# Antibody contacts with an Amycolatopsis nuclease

The target was a PD-(D/E)XK nuclease family protein from Amycolatopsis.

Target sequence (residues unprefixed below): MTAGTAATADAITGLLTGYTFTWTNEGELAGQLAAVLSAAGIDVRREARLGPRCRIDLLTGRVGIEVKVKGTAEDVARQLQRYAATGAVDELVLATTRAAHRDMPAELGGVPVTVAYLVHLA

Starting Fv (heavy chain H:, light chain L:, each numbered sequentially): VH: QVQLQQPGAEVVKPGASVRLSCKASGYTFTSPWFNWVKQRPGQGLEWIGNINLRKGVTNHNEKFKSKATLTADTSSSTAYMQLSSLTSDDSAVYYCARPIRGAYGLVYWGQGTTLTVSS VL: DVQMTQSPASLSVSVGETVTITCRASENIYNNLAWYQQKQGKSPQLLVYAASRLEAGVPSRFSGSGSGTQYSLKINSLQSEDFGSYYCQHDYFPPYTFGSGTKLEIK

Computed backbone of the complex, before any changes:
Amino acid sequence: MTAGTAATADAITGLLTGYTFTWTNEGELAGQLAAVLSAAGIDVRREARLGPRCRIDLLTGRVGIEVKVKGTAEDVARQLQRYAATGAVDELVLATTRAAHRDMPAELGGVPVTVAYLVHLA
Amino acid sequence: QVQLQQPGAEVVKPGASVRLSCKASGYTFTSPWFNWVKQRPGQGLEWIGNINLRKGVTNHNEKFKSKATLTADTSSSTAYMQLSSLTSDDSAVYYCARPIRGAYGLVYWGQGTTLTVSS
Amino acid sequence: DVQMTQSPASLSVSVGETVTITCRASENIYNNLAWYQQKQGKSPQLLVYAASRLEAGVPSRFSGSGSGTQYSLKINSLQSEDFGSYYCQHDYFPPYTFGSGTKLEIK
Repeated sequence: MTAGTAATADAITGLLTGYTFTWTNEGELAGQLAAVLSAAGIDVRREARLGPRCRIDLLTGRVGIEVKVKGTAEDVARQLQRYAATGAVDELVLATTRAAHRDMPAELGGVPVTVAYLVHLA
Repeated sequence: QVQLQQPGAEVVKPGASVRLSCKASGYTFTSPWFNWVKQRPGQGLEWIGNINLRKGVTNHNEKFKSKATLTADTSSSTAYMQLSSLTSDDSAVYYCARPIRGAYGLVYWGQGTTLTVSS
Repeated sequence: DVQMTQSPASLSVSVGETVTITCRASENIYNNLAWYQQKQGKSPQLLVYAASRLEAGVPSRFSGSGSGTQYSLKINSLQSEDFGSYYCQHDYFPPYTFGSGTKLEIK
């Protein structure tokens, strides 16, 4: 493991929302988020397992980050609730390009949820 | 500062059940997950399971799934573990432990409860 | 489930020596590994987290290393207060299993 620090969901959200992004798909966007976090000294793993049948886009310490460019808020909430139930995370960040996801509940499954609304480069 | 308070000792008869407690006090930047750990005399540490204090969701080591029932009382910040059908193999020290919120490693440990199952 | 294999089971060493304790995980745990010290009659105490990060207040003579499935705890210039038991534990995802432990005895 490289020398990194565990960051809070609020710190991650504040960092990510300070950038603009371009993307053609979720994988590309997740890569850009990982690069931003790494440049800030936050050690992050991509496609991290939270359990036998459960993977999240990015994980640093016990803070999970899920990247979304599509999908309904209801489907995303169900996915985040599955992550929360794993016991592997203390906080979740939803990094989303969808304005509809901004109203995500602040807690799912006993785990706080913070929304990082990502802005496209104009 | 975070403290995890556990009773020092419990003595129970074989076949009975016991409920062990772990009360958290202090700073609020702790993980919502309480972990339970068993240590038999002269033996190593075994992870039993954890529980989310805010919602009651649990994860167990399969070895302990039928033996240990984990519950929580959010209003008193207390995690509970009930051990059923007690045998001499259940005689051990039982610890509760928590990580710092968002970080690795179990930083906060209770002092442990010594459970003695006597015939 | 991830299993942890810890060695050696015990060591008898002199003050001033250097000690290495190893843990092997049954699969890649991506540096999700912690080391604990337990002195007789006391609760375990966290020494190292994330494989190589020293917990606050832990002497610099302790260091953790490794990646993938192989991890080590090193104690340089052993002190008399270092005797006790040492455990690794993965914190990849539940169940969070421990290694079997290493008892460190001072000659």

All structures and outcomes were computed rather than measured, so every statement about binding is a prediction.

## CDR-H1 and the Asp90 patch

Step 1 made the swap H:S31D, and the modelled interface deteriorated sharply against the starting design, which served as the template. H:Ser31, in CDR-H1, had hydrogen-bonded to Asp90, whereas the variant could not be placed reliably on the target. A carboxylate here would lose the serine's donor and face another negative charge, a likely source of repulsion.

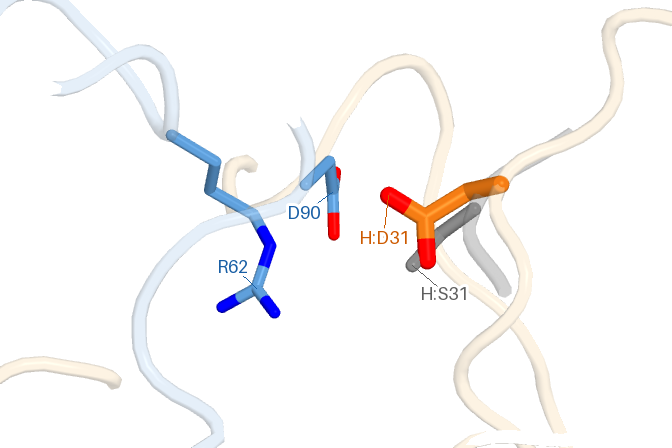
H:S31D overlaid on the template's pose near Arg62 and Asp90, with the old side chain gray, the new one orange and target residues blue. Each close-up shows one of several predicted models, with close polar atoms joined by dashes; a bond that most other predictions lack is treated as absent in the text.

In step 2, H:S31N + H:N50S scored far below the template. No dependable pose emerged. Asparagine could in principle have kept the bond to Asp90, and H:Asn50 in CDR-H2 had only grazed Gly87, so the old contacts offered little explanation.

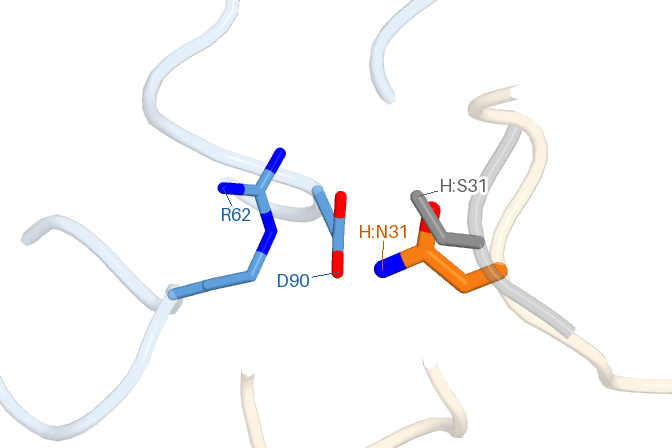
H:S31N laid onto the template's pose, with Arg62 and Asp90.

Step 3 paired H:N59Y + L:Y30Q, with a strongly negative predicted effect. H:Asn59 in CDR-H2 had bonded to the Thr86 backbone, and L:Tyr30 in CDR-L1 had rested against Arg45. The variant's placement was uncertain. A long aromatic side chain may have been unable to reproduce the asparagine's short-range bond, though neither swap was tested alone.

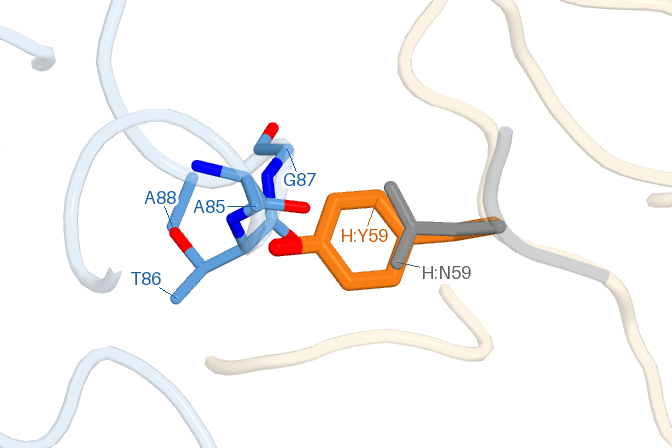
H:N59Y superimposed on the template's pose beside Ala85, Thr86, Gly87 and Ala88.

With H:S31R + L:A50Y in step 4, the modelled interaction became much weaker. H:Arg31 lay against Asp90 and formed a salt bridge with Glu91, while L:Tyr50 gave CDR-L2 a contact with Asp43 that alanine had lacked. However, H:Arg101 stopped packing against Glu91, and H:Gly102 lost its backbone bond to Asp90. The new arginine may have crowded an acidic patch that CDR-H3 already served.

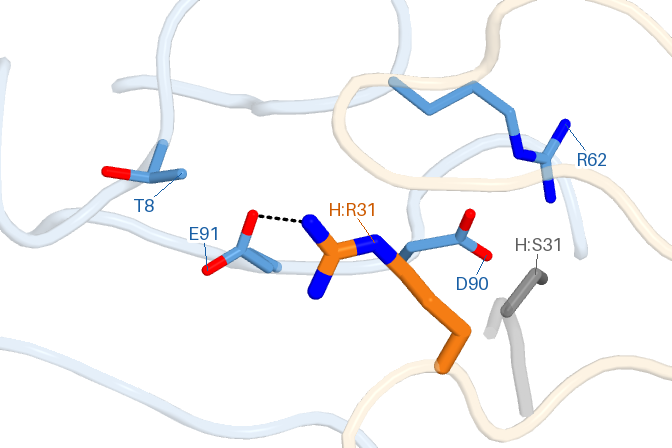
H:S31R with Thr8, Arg62, Asp90 and Glu91.

Step 5 introduced H:S31P + H:Y104H, and the modelled interface improved. Proline replaced the hydrogen bond to Asp90 with packing, and histidine in CDR-H3 preserved the tyrosine's packing and backbone bond at Gly61. H:Phe29 gained contact with Glu91 and Pro112, and H:Arg101 with Thr8, although the bond from H:Gly102 to Asp90 went. Proline may have stiffened CDR-H1 in a useful shape, but the credit belonged to the pair. Both swaps entered the template.

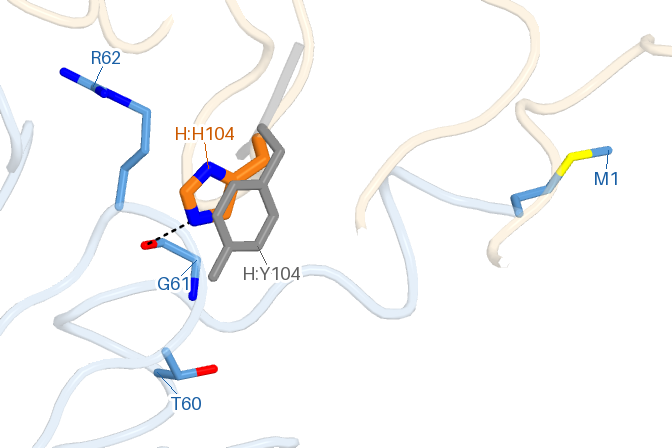
H:Y104H with Met1, Thr60, Gly61 and Arg62.

## The interface rim and CDR-H3

The predicted effect of step 6, H:F29L + L:E27I, was severely negative. H:Phe29 had covered Glu91 and Pro112, and L:Glu27 in CDR-L1 had formed a salt bridge with Arg49. The model found no convincing pose. Leucine offered less flat surface and isoleucine no charge, so either loss could have mattered.

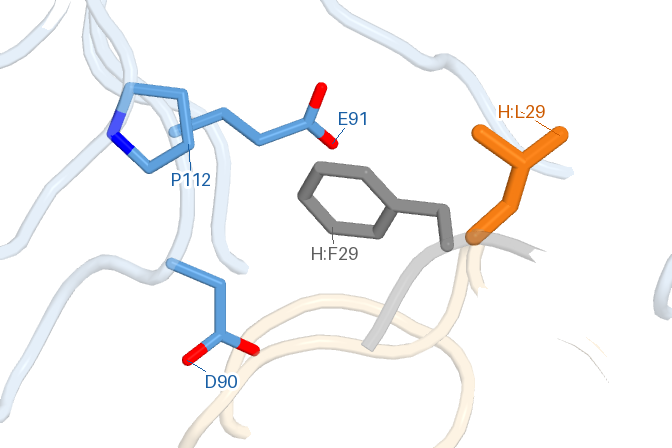
H:F29L overlaid on the template's pose near Asp90, Glu91 and Pro112.

Step 7, H:K55N + H:I100W, scored below the template. In CDR-H2, the lysine's packing against Gly109 gave way to an asparagine that bonded to that residue's backbone and touched Gly110. In CDR-H3, where isoleucine had made no lasting contact, tryptophan merely brushed Thr2 and Thr5. H:Val57 left Ala85, and H:Gly102 lost its backbone bond with Arg62, suggesting that the local gains came at the expense of the wider fit.

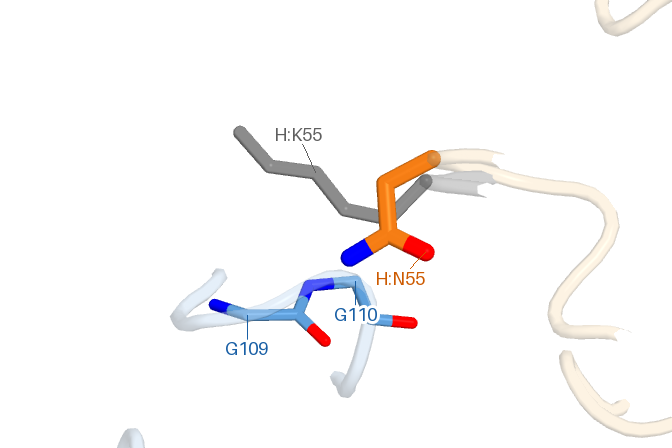
H:K55N beside Gly109 and Gly110.

In step 8, H:R101K + L:Y92Q weakened the modelled interaction. H:Arg101 had bridged to both Asp10 and Glu91 while lying against Thr8; lysine kept only Glu91. In CDR-L3, glutamine just skimmed Arg49 and Ala88, where tyrosine had leaned on Arg45 and Arg49. The bond between H:Gly102 and Arg62 was also lost. Arginine's broad guanidinium group probably spanned the acidic residues better than lysine's single amine could.

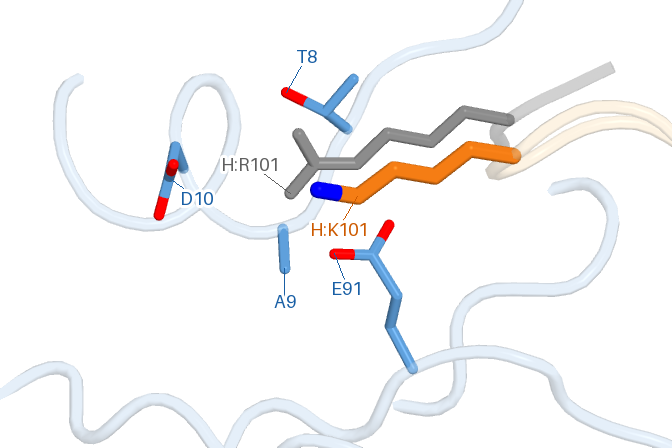
H:R101K with Thr8, Ala9, Asp10 and Glu91.

Step 9 changed only H:H104D, and the modelled interface deteriorated badly. Histidine had packed against Gly61 and bonded to its backbone, but the aspartate variant had no trustworthy pose. Although Arg62 lay next door, a negative charge did not help. The position probably needed a longer side chain able to donate a hydrogen bond, as both tyrosine and histidine could.

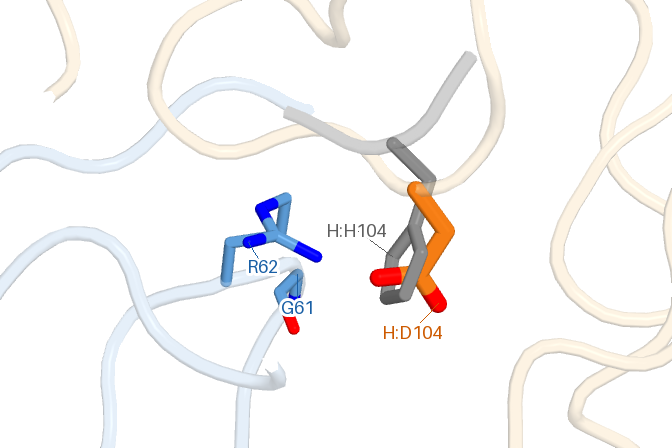
H:H104D next to Gly61 and Arg62.

## CDR-L1 and the Gly87 and Gly110 loops

For L:Y30G in step 10, the predicted effect was positive. Glycine gave up nearly all of the tyrosine's packing against Arg45, yet that arginine gained hydrogen bonds with the L:Asn28 backbone and with L:Tyr92. H:Asn50 also bonded to the Gly87 backbone, while L:Phe93 slipped off Pro52. Removing the ring seemed to let Arg45 reach polar partners in the light chain. The glycine was carried forward in the template.

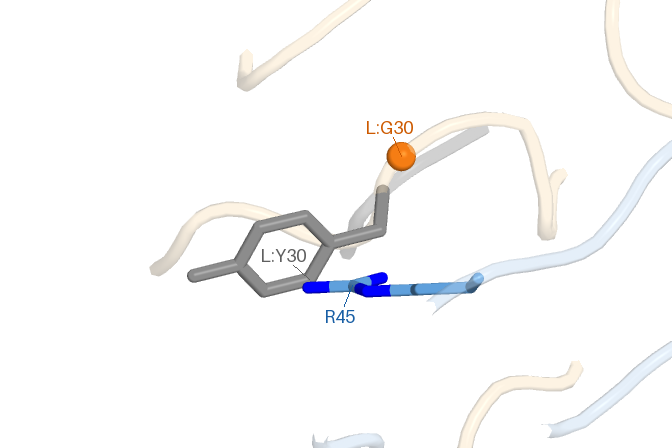
L:Y30G facing Arg45.

Step 11, H:N52F, scored far below this template. H:Asn52 in CDR-H2 had sat against Gly110 and bonded to the backbones of Gly109 and Gly110. With phenylalanine, the binding position became uncertain. A glycine-rich loop presents mostly backbone, which likely suited a small amide better than a bulky ring unable to form those bonds.

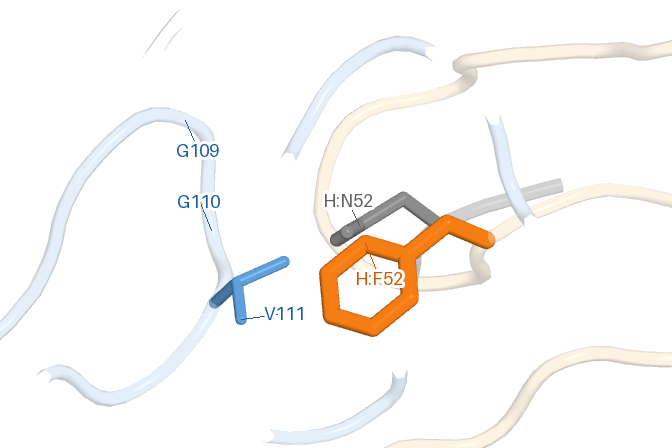
H:N52F with Gly109, Gly110 and Val111.

After H:W33Y in step 12, the modelled interaction was far weaker. The CDR-H1 tryptophan had covered Ala85 and Gly87 and bonded to the Val89 backbone, and no reliable pose survived its replacement. Tyrosine is also aromatic, but its smaller ring and differently placed donor probably could not do both jobs.

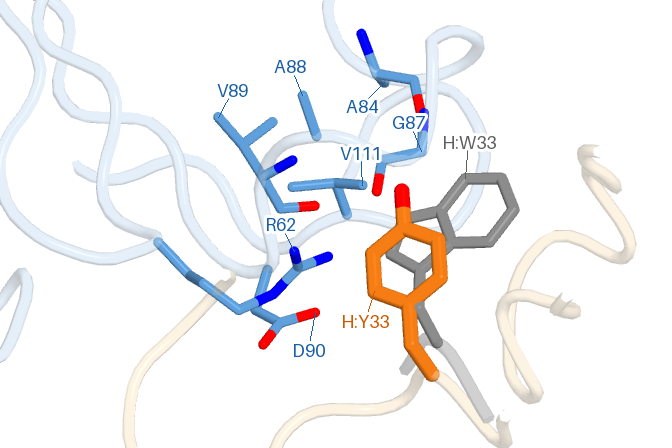
H:W33Y laid onto the template's pose among Arg62, Ala84, Gly87, Ala88, Val89, Asp90 and Val111.

## CDR-L3 and the heavy-chain loops

Step 13 combined H:R101I + L:F93L, and the modelled interface deteriorated steeply. The variant could not be positioned with confidence. Isoleucine had no way to keep the salt bridges to Asp10 and Glu91, and leucine shrank the CDR-L3 side chain that had lain along Arg49, Leu50 and Gly51. The result fitted a need for arginine at H:101, without isolating it.

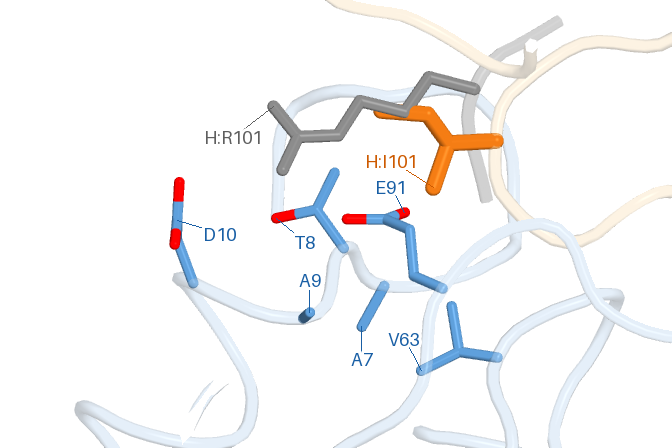
H:R101I superimposed on the template's pose near Thr8, Asp10, Val63 and Glu91.

In step 14, H:K55H + L:Y92D had a large negative predicted effect. Histidine extended the lysine's contact with Gly109 to Gly110. Aspartate formed a salt bridge with Arg45 but abandoned Arg49, where tyrosine had both packed and bonded to the backbone. The bonds from L:Asn28 to Arg45 and from H:Asn50 to Gly87 disappeared too. Aspartate may have been too short to hold Arg49, though the histidine could also have contributed.

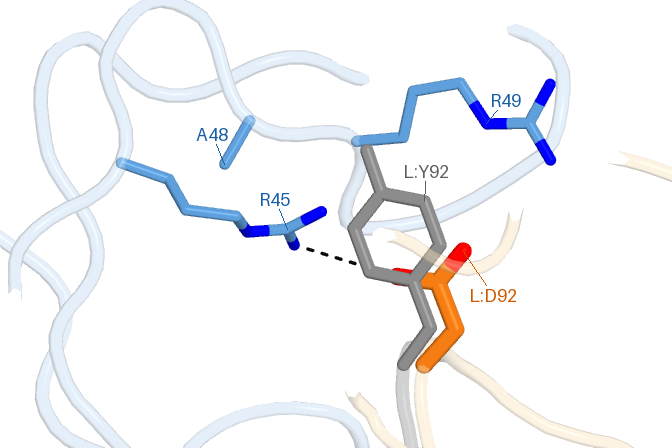
L:Y92D with Arg45, Ala48 and Arg49.

Step 15, H:H104R + L:Y92E, scored above the template. H:Arg104 retained the Gly61 contacts, added a bond to the Ala88 backbone and lay against Arg62, despite their like charges. L:Glu92 gave up the tyrosine's hold on Arg45 but packed against Arg49 and formed a salt bridge with it.

The L:Asn28 and H:Asn50 bonds vanished here too, so their loss alone did not explain step 14. Glutamate plausibly combined the reach that aspartate lacked with the charge that glutamine lacked, although the gain could not be divided between the swaps. Both joined the template.

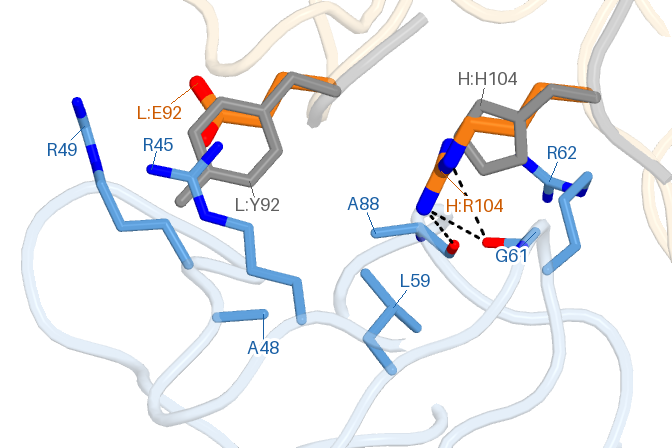
H:H104R + L:Y92E with Arg45, Arg49, Gly61, Arg62 and Ala88.

The modelled interaction grew much weaker in step 16, with H:P32A + H:N52H. H:Pro32 had rested on Asp90 and H:Asn52 had held the Gly109–Gly110 backbone; the variant gave no settled pose. Alanine may have loosened CDR-H1, while histidine, like phenylalanine earlier, may have been too bulky for the glycine loop.

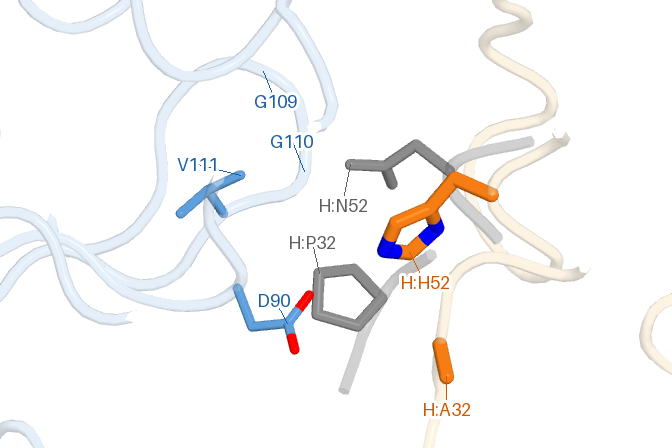
H:P32A + H:N52H with Asp90, Gly109, Gly110 and Val111.

Step 17 made L:G30F + L:F93M and scored far below the template. L:Phe30 replaced the glycine's backbone bond to Arg45 with ring packing, much like the original tyrosine. Methionine kept Arg49 and Gly51 but missed Leu50 and Pro52. L:Glu92 gained a salt bridge with Arg45 while losing its packing on Arg49, and L:Pro94 left Gly87. Renewed bulk at L:30 and thinner coverage at L:93 were both plausible causes.

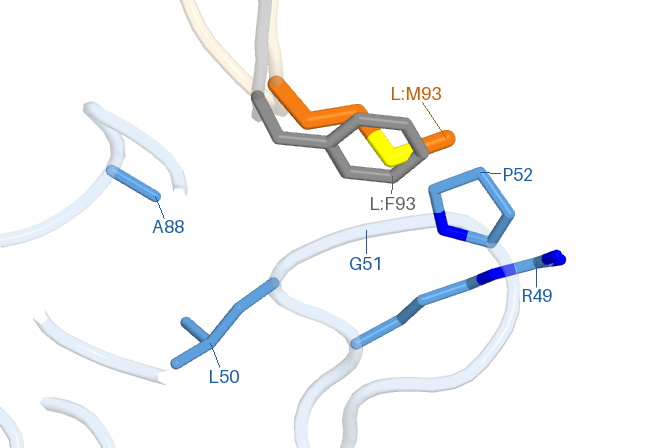
L:F93M along Arg49, Leu50, Gly51 and Pro52, with Ala88.

## The whole interface

The best design came from step 15 and differed from the start by H:S31P + H:Y104R + L:Y30G + L:Y92E. It scored far above the starting Fv, and its interface was predicted with confidence.

Its sequence: VH: QVQLQQPGAEVVKPGASVRLSCKASGYTFTPPWFNWVKQRPGQGLEWIGNINLRKGVTNHNEKFKSKATLTADTSSSTAYMQLSSLTSDDSAVYYCARPIRGARGLVYWGQGTTLTVSS VL: DVQMTQSPASLSVSVGETVTITCRASENIGNNLAWYQQKQGKSPQLLVYAASRLEAGVPSRFSGSGSGTQYSLKINSLQSEDFGSYYCQHDEFPPYTFGSGTKLEIK

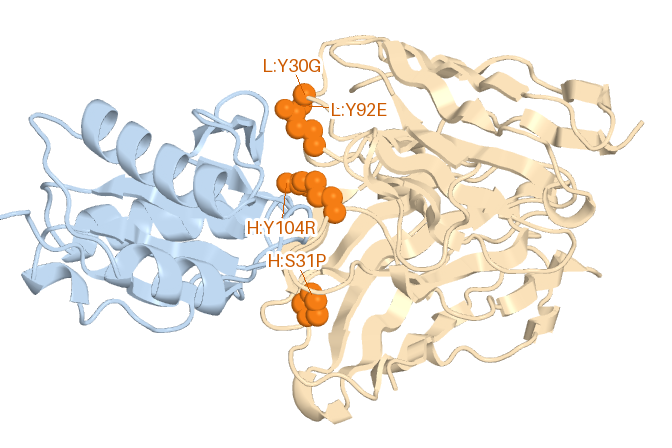
The whole final complex, with the target pale blue, the binder pale orange and side chains that differ from the start as orange spheres.

Where the target exposed backbone, the predictions favored well-fitted hydrogen-bonding side chains: tryptophan at H:33 for Ala85, Gly87 and Val89, a compact asparagine at H:52 for Gly109 and Gly110, and a donor such as arginine at H:104 for Gly61. Single swaps supported these preferences most directly, arguing against tyrosine at H:33, phenylalanine at H:52 and aspartate at H:104.

At the acidic patch, they favored arginine at H:101 spanning Asp10 and Glu91, with prolines at H:31 and H:32 against Asp90 and H:Phe29 over Glu91 and Pro112. Around Arg45 and Arg49, they favored glycine at L:30, glutamates at L:27 and L:92, and phenylalanine at L:93 along Arg49 to Pro52. Apart from the glycine, these preferences rested on paired swaps and were less certain. H:Arg54 at Glu107 and L:Tyr96 at Arg62 and Gly87 also held the modelled interface but were never varied.

The predictions disfavored an acid facing Asp90, an aromatic ring at L:30 and smaller replacements for the aromatics at H:29, H:33 and L:93. Complementary charge alone was not enough: the favored designs made their salt bridges while preserving the packing and backbone bonds across Gly61, Arg62 and the Gly87 and Gly110 loops.